# Editing a minibinder against a Paenibacillus ferric siderophore reductase domain protein

The target was the ferric siderophore reductase C-terminal domain-containing protein from Paenibacillus.

Target sequence: MNEFLRQEYKSKFDLHLEVPEGAVYSFAAAELAEEAGMRTFMEAYRPLMKALDHKAAGAYFGGYLSIMALAVQYSVTGFLCVPDFSLRNLHLHLVPADGYCRIAFSLREWGMVQAPADEPGRKAWRNEVLTSFYQNTAGPLIRMASQVSGLSPGEIWGQLPTKFNYYAEAFAAELTDPLLLRRLEEDYAYLKDELPAAVFGMPRNPFQVKIRRTESLTDPQQTVQLRNRCCMYYRTEGGRLCYTCPRMKEEERSARREEFRAERAAAGE

Starting minibinder sequence: MKKVKVKKLPKSPEGNDAYSTPNGIVVEYKPKEKRWYVYDNRFGPRQELFSLPGKKLTPETVARLAQYEI

Structure prediction before any mutation:
């Protein structure tokens, strides 16, 4: 793997060649696909991320796992090569920070599989890579996180579309290559519209959601996406509903905009 | 009103000043743009929550900005 790709996986996805600095616990993903291993993980993670209950830790687990789902997506679309994201190769690391805890990732081995050079071959390969990741890596992990945390599988899966919809906009805004922009759109449409629900072990494909938007906190000429599911920050020490939380009523969101703008004006900003 | 202690971070690769808060928010000042950037750092690498015109950060401003998105 070249230095450019190493830096891209690290900077975009918190995916490291080795155990990241500051890690206090490390787990093979295969351990977390078993109830006892996931219980050990959640018992270590919950106090570090300050969860008031295990359900918040389940939601956060889904939020961090969505970054590996993005790494797989960007591998087949942007990099045109993919490392091994299987349970036997993927590792998770708890990295505490001031008042919260990051889940960072690494791979035991960094073998890369190149996309076929032709577009029909690339699409077939994309379909196989995405199917395998969701069926054989994400699915077992989310099922175990659900069993141990008590948060439903739908709520945990529901963390992934928020991240994808944000990064689809962010990546598209940085790109000028029309072929890459088209692949980004087409491959995300494949994930949302063609990958069967059975691949996720769910009654519906979790990515088939409507994007809701609200007025920006800072700019009335702009809108921002609501989260697809609540991140459950309000179930952590000192937490409350996020501005983009789907649980928040628009009246409360409007009041937060008014408060923010009034305080900014009072501060001369 | 809660007083949130903020921590100054090492300079970013771009050389910008940034601060973290205990609730997992990062605030960065980009002087070339004269803008504050507020990021969610709880769920992987920084995700922009919002940005707005601003000036050199103070701990008070960081704490205030961090509470509005969470």
């Amino acid at each position: 793997m070249n230095e450019f790709l190493r830096q891209e996986y690290k900077s975009k996805f918190d995916l490291h060649l080795e155990v990241p600095e500051g890690a206090v616990y490390s787990f093979a993903a295969a351990e977390l696909a078993e109830e006892a291993g996931m219980r050990t993980f959640m018992e270590a993670y919950r106090p570090l991320m300050k969860a008031l209950d295990h359900k918040a830790a389940g939601a956060y687990f889904g939020g961090y796992l969505s970054i590996m789902a993005l790494a797989v997506q960007y591998s087949v679309t942007g990099f045109l090569c993919v490392p091994d994201f299987s349970l036997r190769n993927l590792h998770l690391h708890l990295v505490p920070a001031d008042g919260y805890c990051r889940i960072a990732f690494s791979l035991r081995e960094w073998g890369m599989v190149q996309a076929p050079a032709d577009e029909p071959g690339r699409k077939a390969w994309r379909n196989e890579v995405l199917t395998s990741f969701y069926q054989n890596t994400a699915g077992p992990l989310i099922r175990m996180a659900s069993q141990v945390s008590g948060l439903s599988p739908g709520e945990i899966w529901g963390q992934l579309p928020t991240k994808f919809n944000y990064y689809a906009e962010a990546f598209a805004a940085e790109l000028t290559d029309p072929l890459l922009l088209r692949r980004l759109e087409e491959d995300y449409a494949y994930l949302k519209d063609e990958l069967p629900a059975a691949v996720f072990g769910m009654p519906r494909n979790p990515f088939q959601v409507k994007i809701r938007r609200t007025e920006s906190l800072t700019d009335p000429q702009q809108t921002v996406q609501l989260r697809n599911r609540c991140c459950m920050y309000y179930r952590t020490e000192g937490g409350r509903l996020c501005y983009t939380c789907p649980r928040m009523k628009e009246e409360e969101r409007s009041a937060r905009r008014e408060e923010f703008r009034a305080e900014r004006a009072a501060a001369g900003e | 009103m809660k007083k949130v202690k903020v921590k100054k971070l090492p300079k970013s690769p771009e050389g910008n000043d940034a601060y973290s808060t205990p609730n997992g928010i990062v605030v960065e000042y980009k002087p070339k743009e004269k803008r504050w950037y507020v990021y969610d750092n709880r769920f992987g690498p920084r995700q922009e929550l919002f940005s707005l015109p601003g000036k050199k950060l103070t701990p008070e401003t960081v704490a205030r900005l961090a509470q509005y998105e969470i």

All structures, gains, losses and neutral effects described here were computed rather than measured.

## Phenylalanine 43 to tyrosine, arginine 64 to histidine

The starting design served as the first template, the best design so far. Its loop residue Phe43 lay against target Tyr60, Gly63, Tyr64 and Cys231, while its helical Arg64 formed a salt bridge with target Glu269. Relative to the template, the edits greatly weakened the predicted association. The variant could not be placed reliably on the target. An added hydroxyl may have suited the largely nonpolar site poorly, although the salt-bridging arginine was also gone.

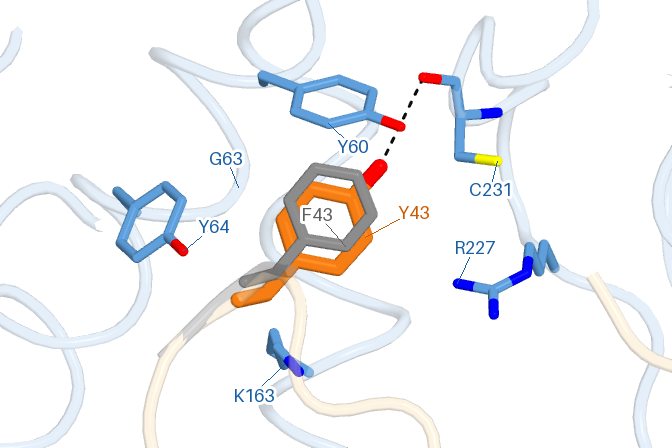
Phenylalanine 43 to tyrosine, with the old side chain gray, the new one orange, and target residues including Tyr60, Tyr64 and Cys231 blue. These views use one predicted model apiece and draw its polar contacts as dashes; the text counts only contacts that most of the models share.

## Glycine 44 to glutamate, tyrosine 68 to phenylalanine

Binder Gly44, in the same loop, grazed target Tyr64 and Ile67. The binder's helical Tyr68 met target Glu259 and Phe260 and hydrogen-bonded to Glu263. Modelled with the target, the variant was seemingly a much weaker binder. No dependable arrangement emerged; either crowding in the loop or removal of the bonding hydroxyl could have been responsible.

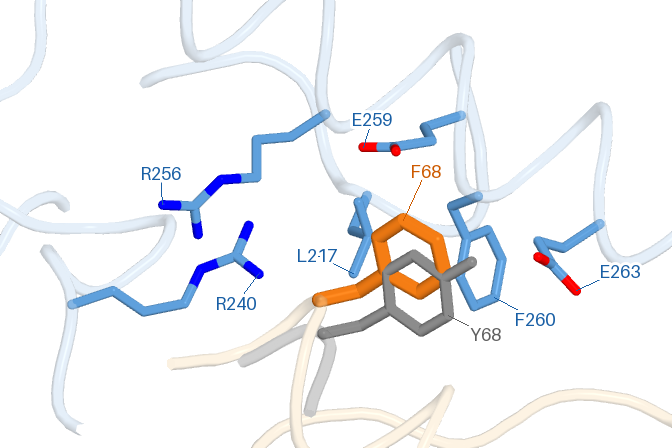
Tyrosine 68 to phenylalanine, near target Glu259, Phe260 and Glu263.

## Phenylalanine 43 to arginine, proline 45 to isoleucine

Binder Phe43 occupied its aromatic site, and nearby Pro45 touched target Lys12 and Phe13. With these edits, the binder ranked below the template in predicted binding. Ile45 reached target Phe13, Ile67 and Tyr167. Arg43 retained only target Cys231 and approached Arg227, probably trading aromatic packing for charge repulsion.

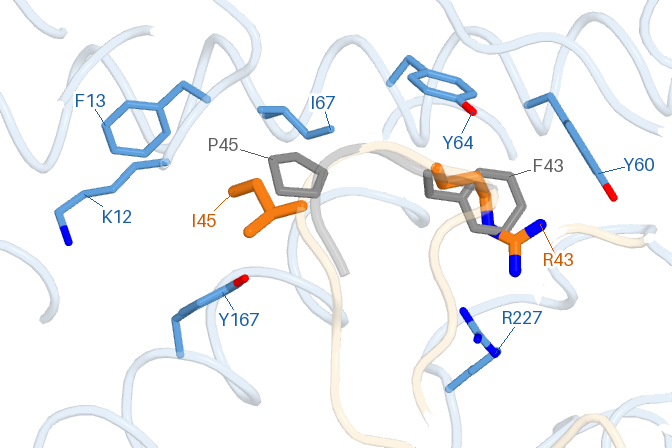
Phenylalanine 43 to arginine and proline 45 to isoleucine, with target Phe13, Tyr60, Ile67 and Arg227.

## Arginine 42 to tyrosine, leucine 52 to glutamine

The binder's loop residue Arg42 hydrogen-bonded to target Tyr60 and Tyr64, and its strand residue Leu52 rested on target Phe260 and Arg264. The edits sharply weakened the computed association, leaving no trustworthy complex. A rigid ring may have fitted the loop badly, or polar glutamine may have spoiled a hydrophobic contact.

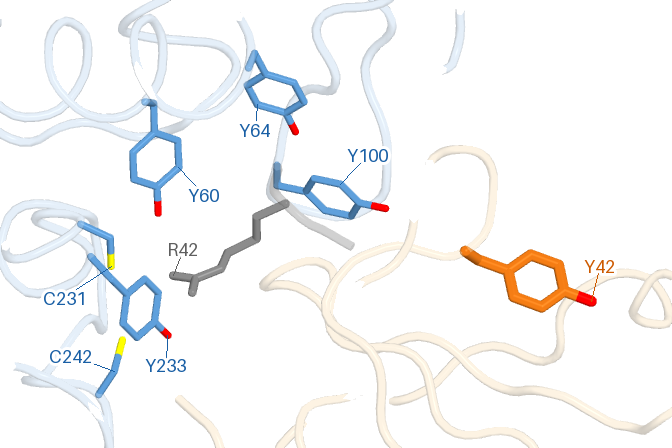
Arginine 42 to tyrosine, overlaid on the template's pose near target Tyr60, Tyr64 and Tyr100.

## Arginine 46 to lysine, leucine 65 to isoleucine

Binder Arg46 skimmed target Tyr167 from the loop, while Leu65 met target Phe260 from the helix. The modelled variant seemed about as strong a binder as the template and was not kept. Lys46 stayed peripheral, and Ile65 only brushed target Phe260. Preserving charge and hydrophobicity probably limited the effect.

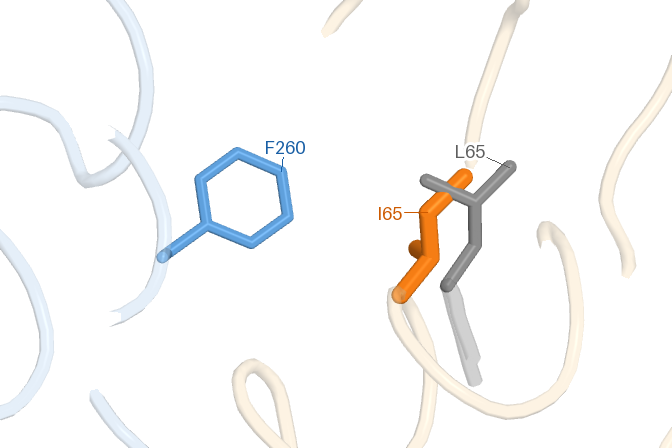
Leucine 65 to isoleucine, beside target Phe260.

## Lysine 2 to glutamine, isoleucine 70 to glutamate

Binder Lys2 had no lasting target contact, whereas the terminal Ile70 lay on target Tyr233 and made a backbone hydrogen bond with Arg240. With these edits, predicted binding fell far below the template's, and the binder's placement was uncertain. Putting a charge into the nonpolar contact at position 70 seemed the likelier cause.

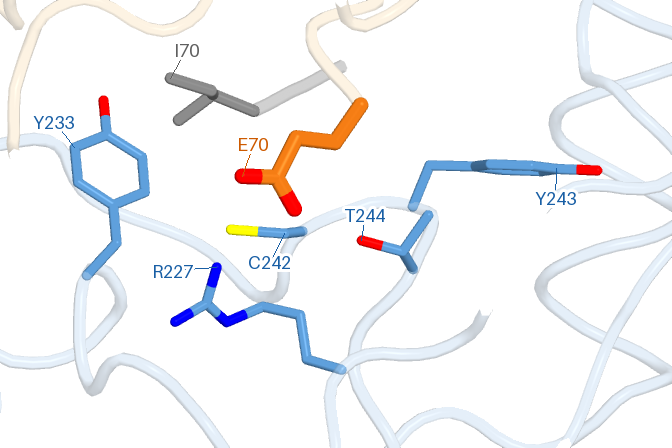
Isoleucine 70 to glutamate, overlaid on the template's pose near target Tyr233, Cys242 and Tyr243.

## Glutamate 48 to leucine, glutamate 69 to glutamine

Binder Glu48, on the fourth strand, made a backbone hydrogen bond with target Tyr166, and helical Glu69 touched target Tyr243. The edits strengthened the predicted association, and this variant became the template. Leu48 kept its bond, while Gln69 bonded backbone to backbone with target Tyr243. Binder Tyr68 and Ile70 also reached target Arg256 and Cys242, respectively. Shedding negative charge may have helped the helix end settle, though neither edit was tested alone.

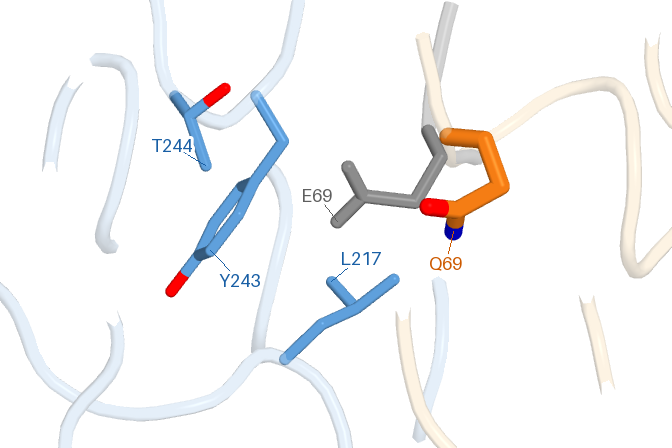
Glutamate 69 to glutamine, near target Leu217, Tyr243 and Thr244.

## Phenylalanine 43 to methionine, leucine 48 to methionine

Binder Phe43 touched both target Tyr60 and Tyr64, and Leu48 held the bond to target Tyr166. In the model, the double methionine variant was seemingly a weaker binder. Met48 preserved that bond, but Met43 lost target Tyr64, and neighbouring loop hydrogen bonds disappeared. A flexible chain probably filled the site less well than a ring.

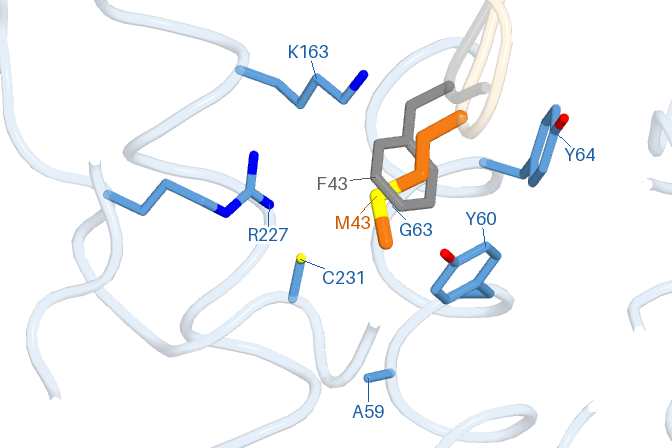
Phenylalanine 43 to methionine, among target Tyr60, Gly63, Tyr64 and Cys231.

## Glycine 44 to phenylalanine, phenylalanine 50 to arginine

Binder Gly44 made only glancing contacts, while the strand residue Phe50 covered target Leu217 and Thr218. With these edits, the binder was predicted to rank below the template. Phe44 reached target Ser11 through Asp14, and Arg50 shifted to target Phe260. The new loop contacts perhaps failed to repay the loss of glycine's flexibility or of the strand's hydrophobic packing.

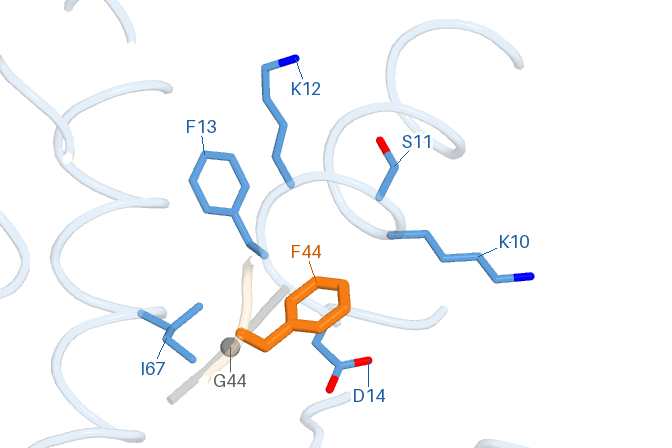
Glycine 44 to phenylalanine, beside target Ser11, Lys12, Phe13 and Asp14.

## Arginine 42 to methionine, leucine 48 to phenylalanine

Binder Arg42 bonded to target Tyr60 and Tyr64 but lay near the like-charged Arg227; binder Leu48 bonded to target Tyr166. Relative to the template, the edits weakened the computed association. Phe48 kept the backbone bond, and Met42 nestled against target Tyr60, Cys231 and Tyr233. The backbone bond to target Lys163 passed from binder Phe43 to Met42, suggesting an unfavorable rearrangement of the loop.

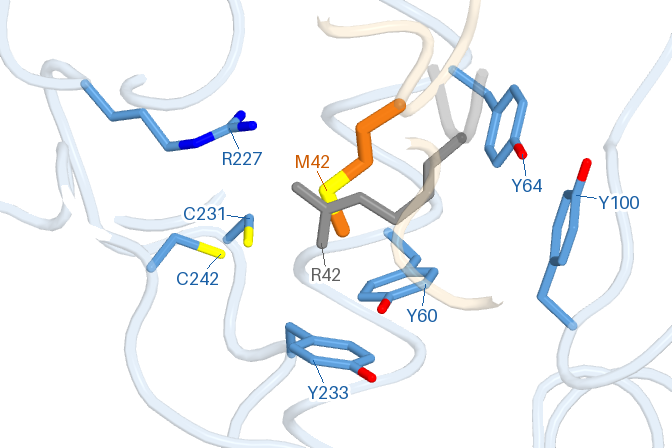
Arginine 42 to methionine, with target Tyr60, Arg227, Cys231 and Tyr233.

## Proline 22 to glutamine, glutamine 47 to tryptophan

The binder's loop residue Pro22 brushed target Asp98 through Tyr100. Its strand residue Gln47 hydrogen-bonded to target Lys163 and touched Tyr166. The modelled variant was seemingly a stronger binder and became the template. Trp47 spread across target Thr162, Lys163, Tyr166 and Tyr167. Gln22 remained marginal, but its neighbour Asn23 gained a hydrogen bond to target Tyr233. Broader packing, a freer loop or both may have helped.

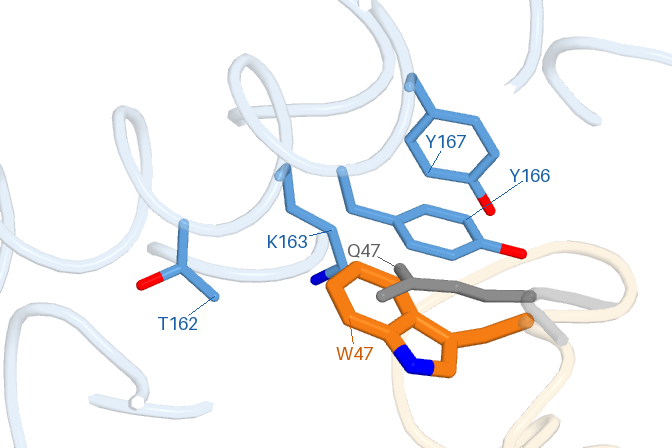
Glutamine 47 to tryptophan, with target Thr162, Lys163, Tyr166 and Tyr167.

## Asparagine 41 to valine, proline 45 to aspartate

In the binder's loop, Asn41 now rested on target Tyr100, and Pro45 on target Phe13 and Ile67. With these edits, the binder ranked above the template in predicted binding, and both were carried forward. Val41 still touched target Tyr100. Asp45 formed a salt bridge with target Lys163 and a hydrogen bond with Tyr167, while binder Gln22 bonded to target Asp98. Charge pairing and a more hydrophobic contact at position 41 plausibly contributed.

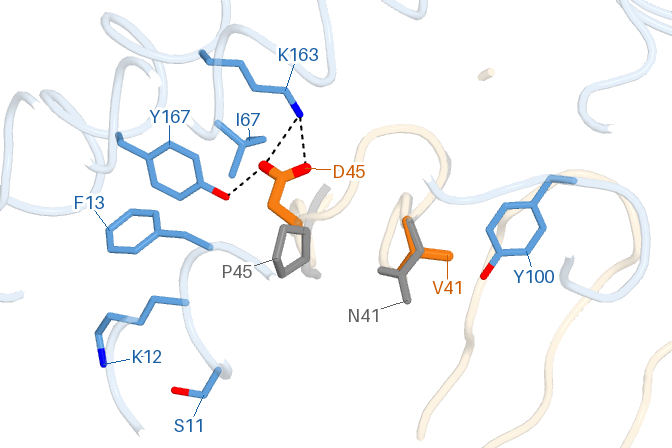
Proline 45 to aspartate and asparagine 41 to valine, with target Tyr100, Lys163 and Tyr167.

## Arginine 42 to leucine, phenylalanine 43 to tyrosine

Binder Arg42 made a backbone bond with target Tyr64, and Phe43 still filled the aromatic site. The edits weakened the predicted association. Leu42 kept the bond and touched target Tyr100, but Tyr43 lost target Tyr60 and Cys231, and binder Asp45 lost its salt bridge. The hydroxyl may have displaced the ring and its loop, consistent with the earlier tyrosine at position 43.

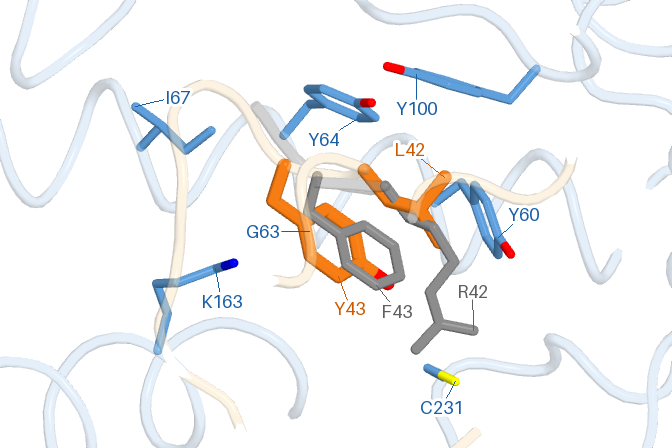
Phenylalanine 43 to tyrosine and arginine 42 to leucine, with target Tyr60, Tyr64, Tyr100 and Lys163.

## Arginine 64 to glutamate, glutamine 67 to glycine

On the binder's helix, Arg64 now paired with target Glu263, and Gln67 made a backbone bond with target Arg240. Modelled in complex, the variant appeared a weaker binder. Gly67 retained its bond, but Glu64 made no persistent contact. Charge reversal probably cost the attraction to an acidic surface, and glycine may also have loosened the helix.

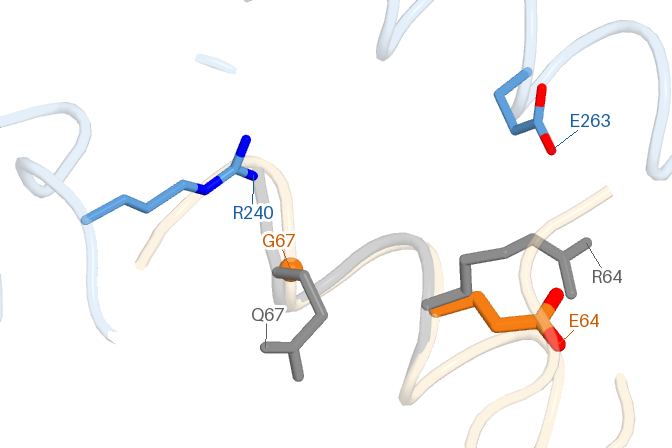
Glutamine 67 to glycine and arginine 64 to glutamate, with target Arg240 and Glu263.

## Glutamine 22 to proline, valine 41 to threonine

Binder Gln22 hydrogen-bonded to target Asp98, and Val41 leaned on target Tyr100. With these edits, the binder was expected to rank below the template. Both new residues only grazed the target. Proline lacked the bonding amide and threonine replaced a methyl group with a hydroxyl, so either could have loosened this patch.

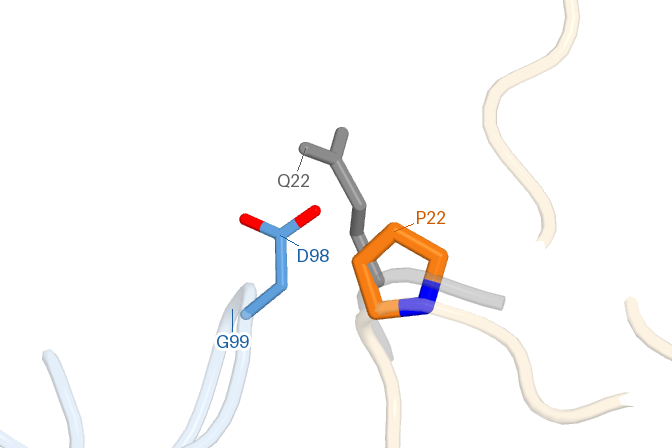
Glutamine 22 to proline, beside target Asp98 and Gly99.

## Tryptophan 47 to glutamine, isoleucine 70 to phenylalanine

Binder Trp47 covered target Thr162, Lys163 and Tyr166, while binder Ile70 touched target Tyr233. The edits left the predicted association essentially unaltered, and the template stayed. Gln47 regained its hydrogen bond to target Lys163. Phe70 kept target Tyr233 and made backbone bonds with Arg240 and Arg256. Each edit may have been tolerated, or their effects may have cancelled.

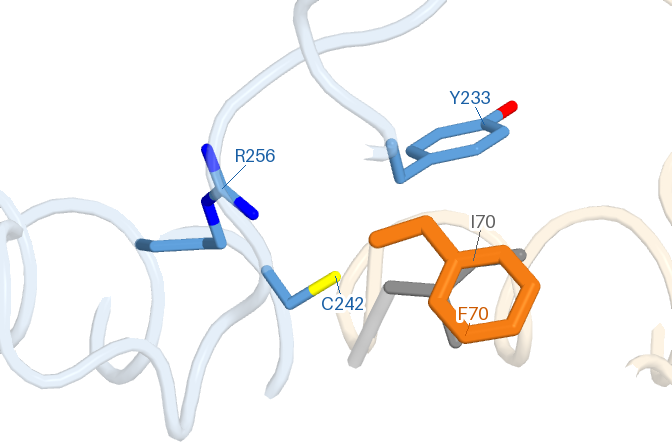
Isoleucine 70 to phenylalanine, near target Tyr233, Cys242 and Arg256.

## Glutamine 22 to proline, tryptophan 47 to glutamate

Binder Gln22 bonded to target Asp98, and Trp47 lay along the target helix bearing Lys163. The modelled variant seemed no different as a binder and was not adopted. Pro22 lost the hydrogen bond, while Glu47 formed a salt bridge with target Lys163 and touched Tyr166. Charge pairing apparently could replace broad packing. The result also pointed to threonine in the earlier Pro22 variant's decline, unless glutamate here masked a cost of proline.

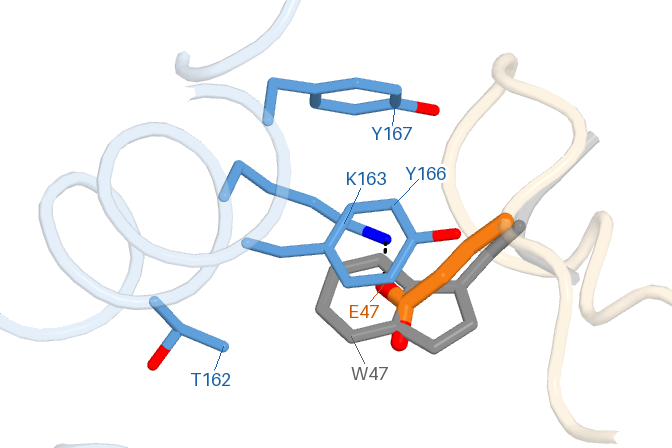
Tryptophan 47 to glutamate, with target Thr162, Lys163, Tyr166 and Tyr167.

## Asparagine 23 to histidine, phenylalanine 43 to glutamine

The binder's loop residue Asn23 hydrogen-bonded to target Tyr233, and Phe43 held its usual site. With these edits, the binder ranked below the template in computed binding. His23 scarcely reached target Tyr233. Gln43 bonded to target Arg227 but lost Tyr64 and Cys231, suggesting that the new polar bond could not offset the contacts surrendered at both positions.

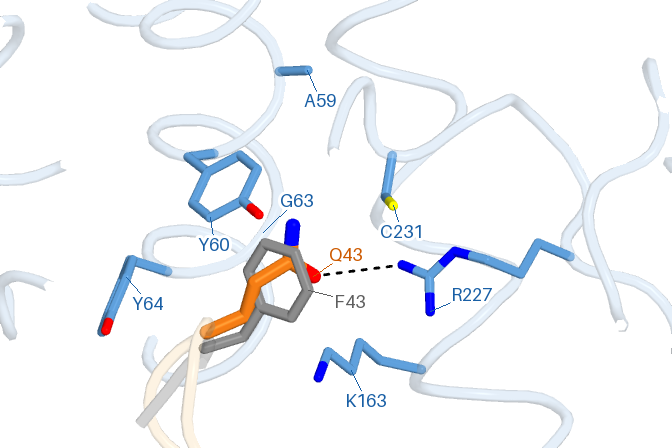
Phenylalanine 43 to glutamine, among target Tyr60, Tyr64, Arg227 and Cys231.

## The final design and what the predictions favored

The best design combined glutamate 48 to leucine, glutamate 69 to glutamine, proline 22 to glutamine, glutamine 47 to tryptophan, asparagine 41 to valine and proline 45 to aspartate. Its predicted binding ranked far above the start's, and its interface was modelled with confidence.

Final sequence: MKKVKVKKLPKSPEGNDAYSTQNGIVVEYKPKEKRWYVYDVRFGDRWLLFSLPGKKLTPETVARLAQYQI

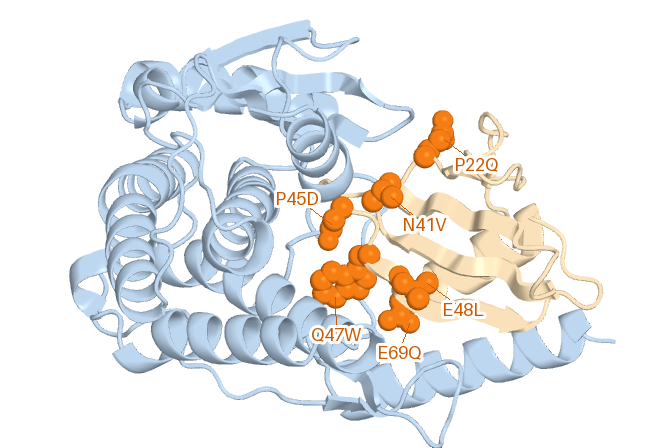
The final complex, with the target pale blue, the binder pale orange and side chains that differ from the start as orange spheres.

Because edits came in pairs, preferences at single positions remained inferences. In the binder's main contact loop, the predictions favored phenylalanine at 43, against target Tyr60, Gly63, Tyr64 and Cys231; every variant replacing it, Arg42 or Gly44 fared worse. They also favored valine at 41, against target Tyr100, together with aspartate at 45, facing target Lys163. Binder position 47 accepted tryptophan, glutamine or glutamate, each engaging that lysine differently, while amides at 22 and 23 offered hydrogen bonds to target Asp98 and Tyr233.

Along the binder's strand and helix, the predictions favored hydrophobic residues at 50, 52 and 65, arginine at 64 and tyrosine at 68 toward target Glu263, and uncharged Leu48 and Gln69 in place of glutamates. The terminal position 70 suited isoleucine or phenylalanine against target Tyr233. The changes to avoid were polar or charged groups at hydrophobic contacts, bulk at position 44, and negative charge facing the target's acidic helix.